Student: An isoleucine on a helix of the target, a bacterial purine nucleoside phosphorylase, lies against the first helix of this 94-residue minibinder. I want to understand the site around it.

The target is: MTDKKCVLVSACLLGENCKYNGKNNYNQDVIDYVADKEVIPICPEILAGLPTPREPAELKDGCVYDISGQNIHEIYEKGVTTAMDIIVDQKIDLAILQSRSPSCGVNQVYDGTFRGKKVAGRGLFAQVLLKEGYHVVDAEDINKMKH

The starting binder is: GNRQKKDFGLHYPKLILPVLARRRKKAKTVEQLERVYRALKTMLEHVIDWIKFAKEDDPEFYAEDIKRVKKFKRDVEKLMKKVLAKIRRVKAAQ

Modelled complex:
Amino acid sequence: MTDKKCVLVSACLLGENCKYNGKNNYNQDVIDYVADKEVIPICPEILAGLPTPREPAELKDGCVYDISGQNIHEIYEKGVTTAMDIIVDQKIDLAILQSRSPSCGVNQVYDGTFRGKKVAGRGLFAQVLLKEGYHVVDAEDINKMKH
Amino acid sequence: GNRQKKDFGLHYPKLILPVLARRRKKAKTVEQLERVYRALKTMLEHVIDWIKFAKEDDPEFYAEDIKRVKKFKRDVEKLMKKVLAKIRRVKAAQ
């Protein structure tokens, strides 16, 4: 009862409209998982000061680019730094991150061509969380096979 | 189609400000408090930049948004003052 687990969750999974296109990634399985837990909602891209809506972005050669080809990596790094400042002094038992995001992807990211091609790789926030020793799970792995 | 308003993190601050307020209350060291202050400063800078953008772009289109965001700006500033006050108290207790 007094030892409630604390879970960091990509904010879009909770229904926040913070995706690049102004929509969300509402995920009922994630909602159910965290129903009895303390939740910290994080969107590194909003913490970076990026607007909603905004240009889509993908990782290419370790840097974040928008669809027009502009290198926007530094903006994304500032968002991750701000996210880390928000959480660093808190016990986080698990981080559940949105799939394929250039910030939050855990298993895969898009390959930087803006053509829907997926590659193994991690978003910037996922990389930092793993480096700092957090337990990180891709939201698709919380969503057990449903078919 | 209809012109879509830009929203520089406005729906997000209501989710995070309570987290930072709880961190201020629980913090025991100056270092912990300085990390809270740094996060609040970054949020304040984004809010200021958005108000400037909205006033320059179309103040009538954004009129109600500017009013709401100015209230949020004051909420951030109030918490920043509380953090600074707690930093002084922690230093004085050392």

Tutor: That is target I86, part of a nonpolar surface bordered by the target's acidic D85 and D89. Every structure and outcome here is computed, and none of these binders has been made or measured.

Student: The first trial is Q4E, in the binder's opening loop, where the glutamine rests against target P53. What happens?

Tutor: The swap is predicted to be harmless, with no gain. Glutamate only grazes P53, which suggests this contact contributes little. The start remains the working design, the best so far, on which each new swap is made.

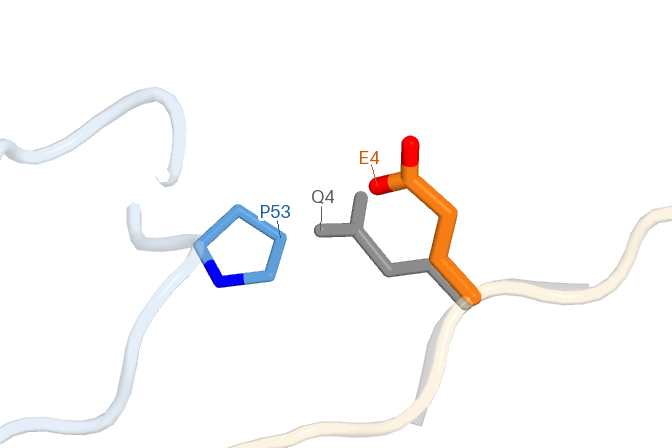
Q4E beside target P53, with the old side chain in gray, the new one in orange and target residues in blue. Here and below, any dashes link polar atoms that lie close in one sampled model; some don't hold up in repeat predictions, and the text doesn't count them.

Student: In the binder's first helix, Y12 hydrogen-bonds to the backbone of target P41 and C43 and lies against I42, C43, I46 and L47. What about Y12W?

Tutor: The modelled interface holds about level, so tyrosine stays. Tryptophan gives up the hydrogen bonds and settles against target L47 and I86. Its larger nonpolar ring may make up for the lost polar contacts.

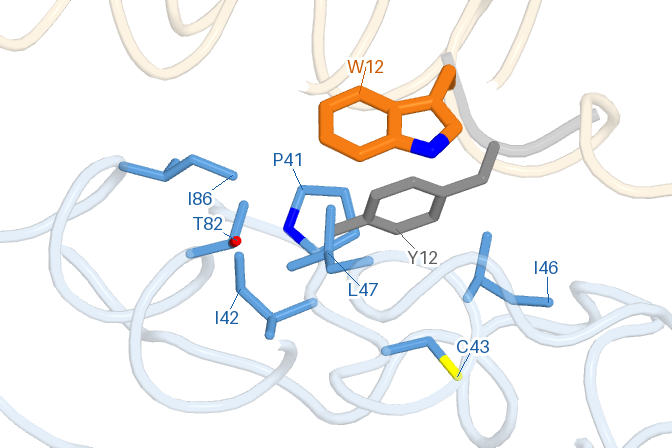
Y12W among target P41, I42, C43, I46, L47, T82 and I86.

Student: R38, in the binder's second helix, forms a salt bridge with target D85. How does R38M fare?

Tutor: It is predicted to be harmful. Methionine finds no lasting partner, and binder R23 loses its packing against target I86. A long side chain without a positive charge seems a poor match for the aspartate.

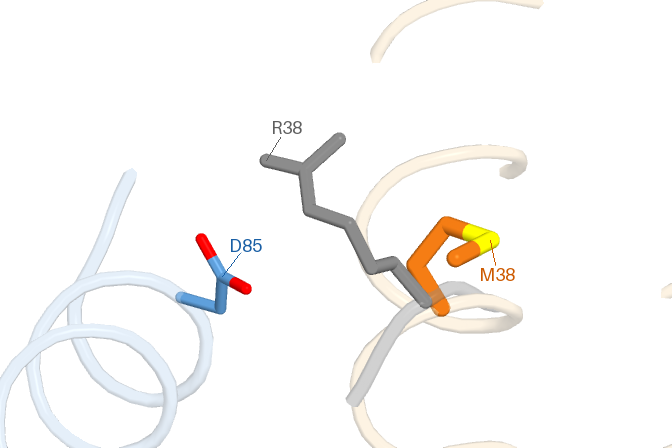
R38M opposite target D85.

Student: Binder I16, in the first helix, sits against target I86. What does I16A do?

Tutor: The modelled interface deteriorates sharply. The binder can no longer be placed with confidence, so there are no new contacts to trust. Alanine is probably too short to cover the nonpolar surface that isoleucine buries.

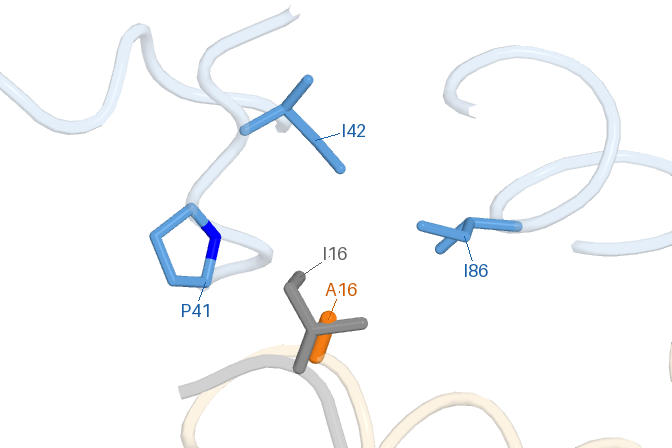
I16A near target P41, I42 and I86.

Student: Back in the binder's loop, F8 leans on target P51. And F8D?

Tutor: That swap is predicted to be harmless, though it is not kept. Aspartate makes no persistent target contact, while binder R35 picks up packing against target D85. The ring's contact with the proline appears dispensable.

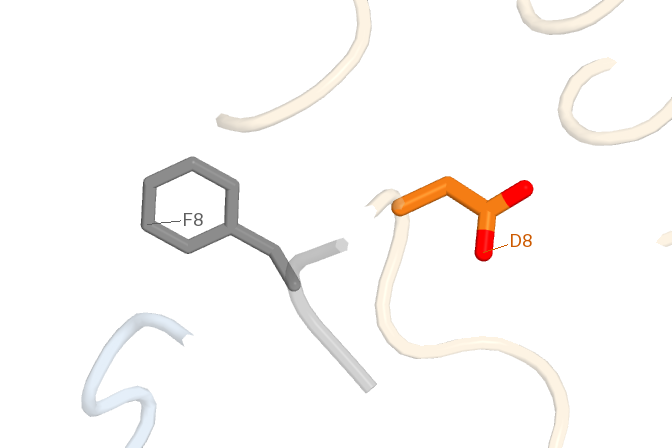
F8D, with the old binder laid onto the new pose and no target residue near enough to draw.

Student: R38Y puts a tyrosine in place of the arginine that pairs with target D85. What follows?

Tutor: The modelled interface deteriorates. Tyrosine has no stable hold on the target. Its hydroxyl can donate a hydrogen bond in principle, but here it apparently cannot stand in for the charge pair.

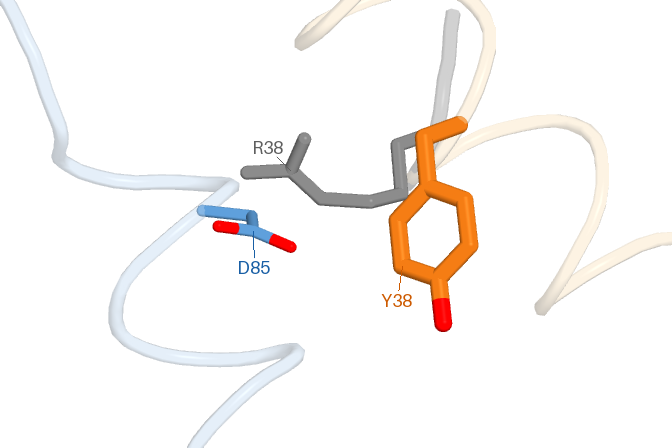
R38Y beside target D85.

Student: And R38F, with phenylalanine replacing that same partner of target D85?

Tutor: This one is predicted to be very harmful, and no reliable bound arrangement emerges. Losing the salt bridge is again a likely cause, but the contacts do not explain why phenylalanine fares worse than tyrosine.

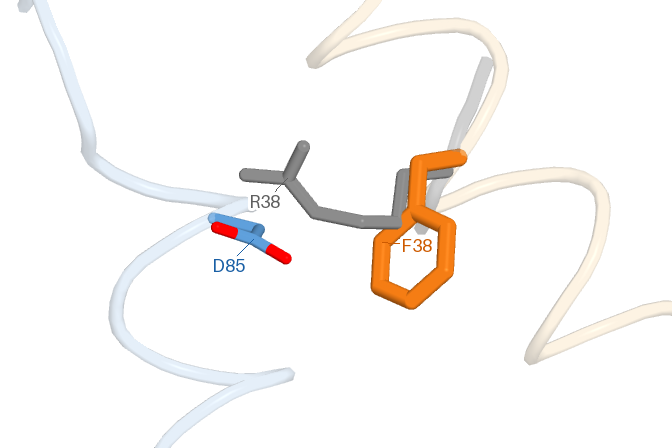
R38F facing target D85.

Student: Farther along the binder's second helix, H46 hydrogen-bonds to the backbone of target L47 and touches G49. What comes of H46N?

Tutor: The modelled interface improves greatly, and this becomes the working design. Asparagine keeps both contacts and adds a hydrogen bond to target K78. Its compact amide can donate and accept at once, which may suit a spot between a backbone and a lysine.

Elsewhere, binder H11 gains a hydrogen bond to target E16, and binder Y12 and P13 now meet target C18 and I46, respectively. Binder F8 and R23 lose their packing against target P51 and I86. Some of the benefit may come from this wider resettling.

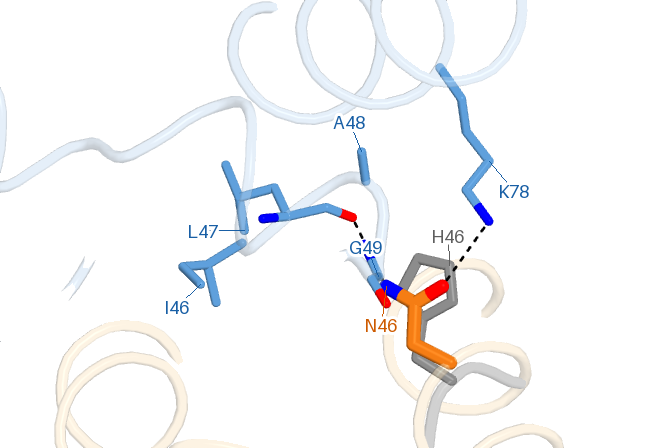
H46N with target I46, L47, A48, G49 and K78.

Student: Binder N46 now links target L47, G49 and K78. Suppose the swap is N46M?

Tutor: The modelled interface deteriorates badly. Methionine lies against target I46 and L47 but makes neither hydrogen bond. Binder I16 gains target P41, while binder Y12, P13 and T42 lose target C18, I46 and K78, respectively. Nonpolar contact seems unable to replace the amide's bonds.

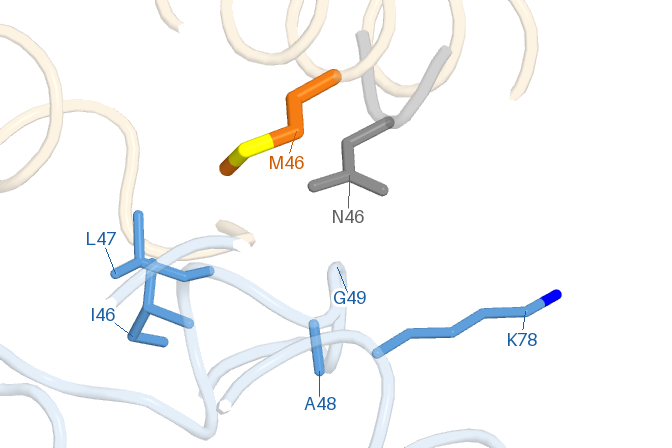
N46M among target I46, L47, A48, G49 and K78.

Student: In the working design, binder R38 both presses against target D85 and pairs with its charge. What about R38P?

Tutor: It is predicted to be severely harmful. Proline hardly reaches D85, and packing is lost between binder R23 and Q32 and target D89, and between binder T42 and target K78. Besides removing the charge, proline lacks a backbone NH and may distort the helix.

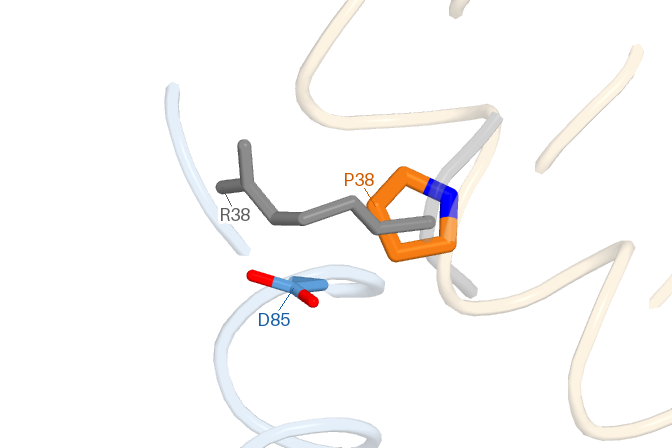
R38P across from target D85.

Student: One helical turn away, binder R35 lies against target D85 and V88 and forms a salt bridge with D89. How does R35Q do?

Tutor: The modelled interface deteriorates. Glutamine keeps only the V88 contact. Binder Q32 gains a hydrogen bond to target D89, while binder R23 loses its packing there. A neutral hydrogen bond probably does not repay the lost salt bridge.

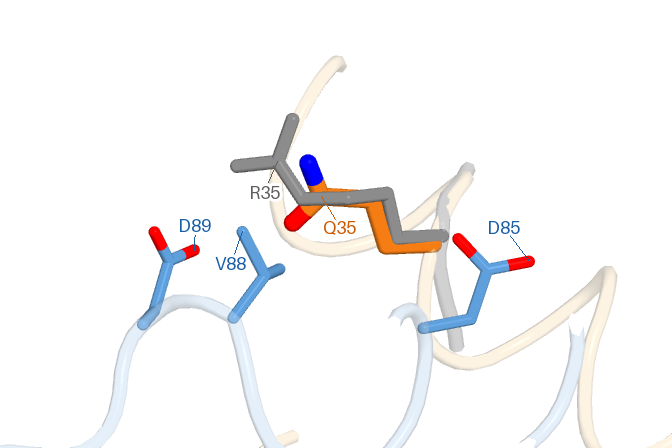
R35Q with target D85, V88 and D89.

Student: N46R replaces the asparagine that bonds to target L47 and K78 and touches G49. What is the result?

Tutor: Arginine is predicted to be very harmful here. It still touches target G49, but bonds to the backbone of A48 in place of the old partners. Binder H11, Y12 and P13 also lose the contacts that arrived with asparagine. The side chain is probably too long, and its charge may be unwelcome near target K78.

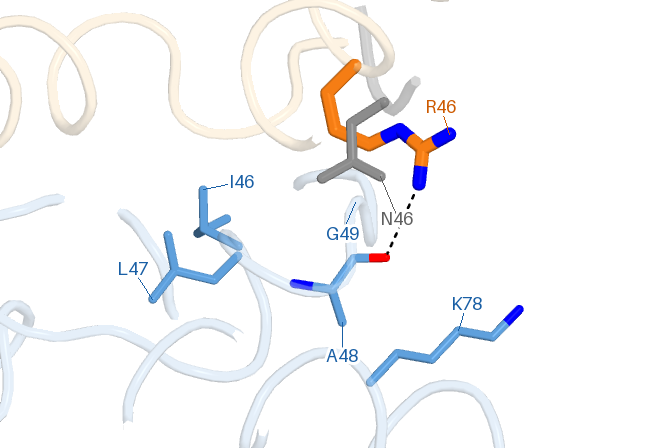
N46R near target I46, L47, A48, G49 and K78.

Student: In the binder's first helix, R23 hydrogen-bonds to the backbone of target D85 and I86, rests on D89 and Q90, and forms a salt bridge with D89. And R23K?

Tutor: The modelled interface is essentially unchanged in quality, and arginine stays. Lysine bonds to the backbone of target I86 and V88 and lies against I86, without the salt bridge. Binder Y12 loses target C18, and binder L20 loses target I86. Either positive side chain seems able to serve the backbone at the end of this target helix.

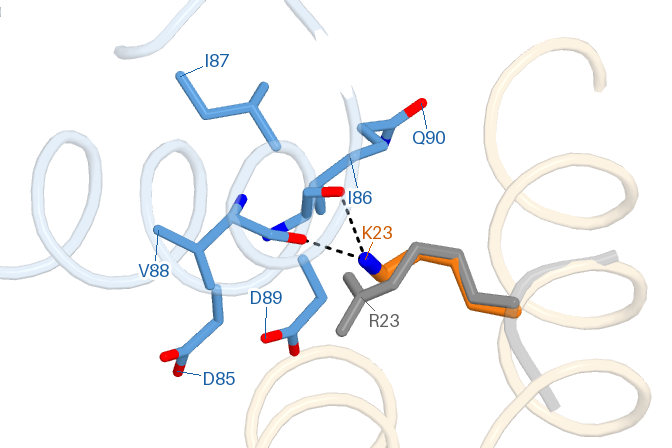
R23K alongside target D85, I86, I87, V88, D89 and Q90.

Student: V19, on the same binder helix, only brushes target I86 and Q90. What does V19T bring?

Tutor: The swap is predicted to be harmful. Threonine just skims Q90, and binder Y12 and R23 lose packing against target C18 and D89, respectively. Such faint direct contacts explain little, though a hydroxyl may be unfavorable beside a nonpolar patch.

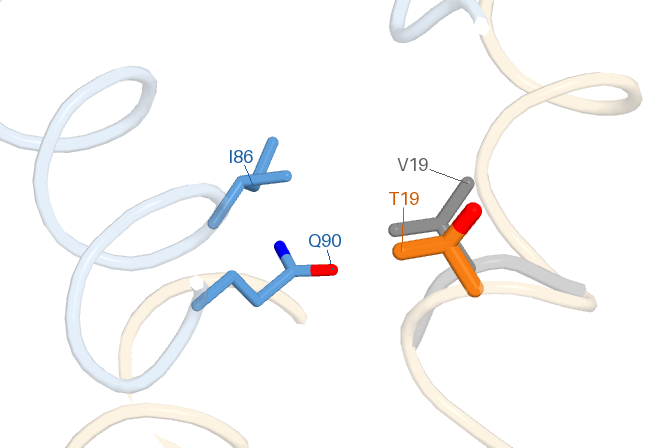
V19T near target I86 and Q90.

Student: In the binder's loop, D7 makes a backbone-to-backbone hydrogen bond with target T52. How about D7L?

Tutor: Leucine is predicted to be harmless, but it is not carried forward. The same bond persists, although binder Y12 loses target C18. Because the bond uses main-chain atoms, the side chain probably matters little.

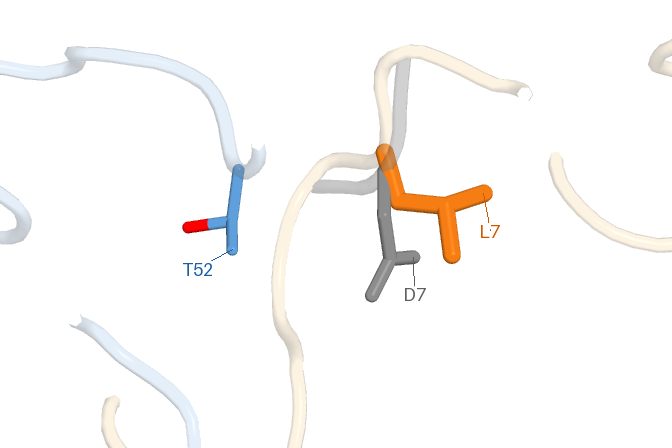
D7L next to target T52.

Student: Binder Y12 now nestles among target A11, C18, P41, I42, C43, I46 and L47, still bonded to the backbone of P41 and C43. What happens with Y12R?

Tutor: The modelled interface deteriorates steeply. Arginine leaves that pocket for a salt bridge with target E16. Binder H11 and L15 lose their contacts with E16, and binder P13 loses target I46, though binder F8 and R23 gain contacts elsewhere. Since tryptophan is tolerated in the starting design, the likely need is a large ring against the nonpolar surface.

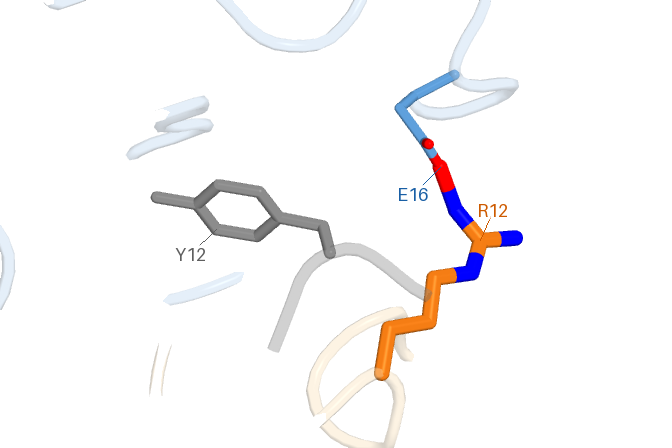
Y12R with target E16, the old binder laid onto the new pose.

Student: Its neighbor in the first helix, binder P13, rests on target I46. What does P13L do?

Tutor: It is predicted to be helpful, and it joins the working design. Leucine also rests on I46, while binder T42 loses a contact with target T82, so the contacts alone do not explain the gain. Leucine may cover the isoleucine more fully or favor a more regular helix.

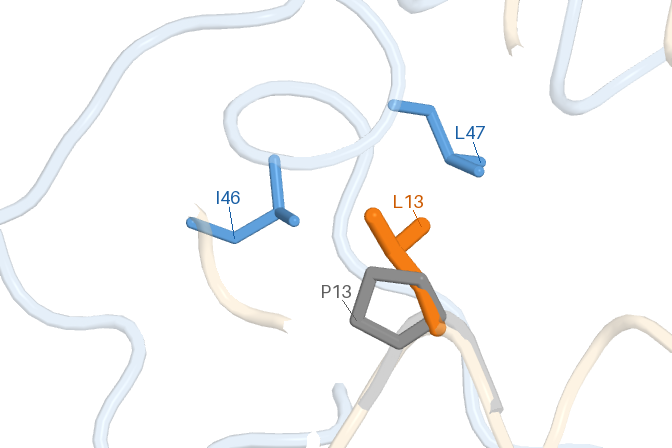
P13L beside target I46 and L47.

Student: Which design comes out best overall?

Tutor: The one carrying H46N and P13L. Its modelled interface improves greatly on the start and is predicted with confidence.

Its sequence is: GNRQKKDFGLHYLKLILPVLARRRKKAKTVEQLERVYRALKTMLENVIDWIKFAKEDDPEFYAEDIKRVKKFKRDVEKLMKKVLAKIRRVKAAQ

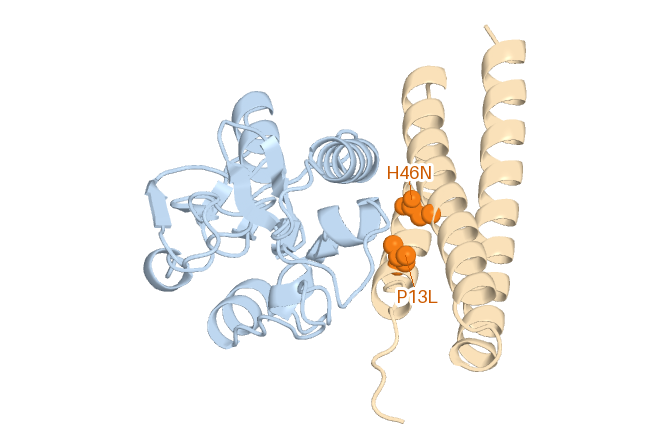
The whole final complex, with the target in pale blue, the binder in pale orange and side chains that differ from the start as orange spheres.

Student: So what does this target want from a binder?

Tutor: The predictions favor a nonpolar face on the binder's first helix: an aromatic ring at 12 near target L47, leucine at 13 against target I46, and isoleucine at 16 against target I86. Valine is preferred to threonine at binder position 19.

Around that face, they favor well-matched polar groups. Binder R35 and R38 pair with target D89 and D85, and either arginine or lysine at binder position 23 meets the backbone around target I86. Binder N46 bridges the backbone of target L47 and target K78. The binder's loop is more forgiving at positions 4, 7 and 8.

They disfavor shrinking binder position 16 to alanine, putting arginine at 12, removing the positive charge at 35 or 38, and placing a long side chain such as methionine or arginine at 46.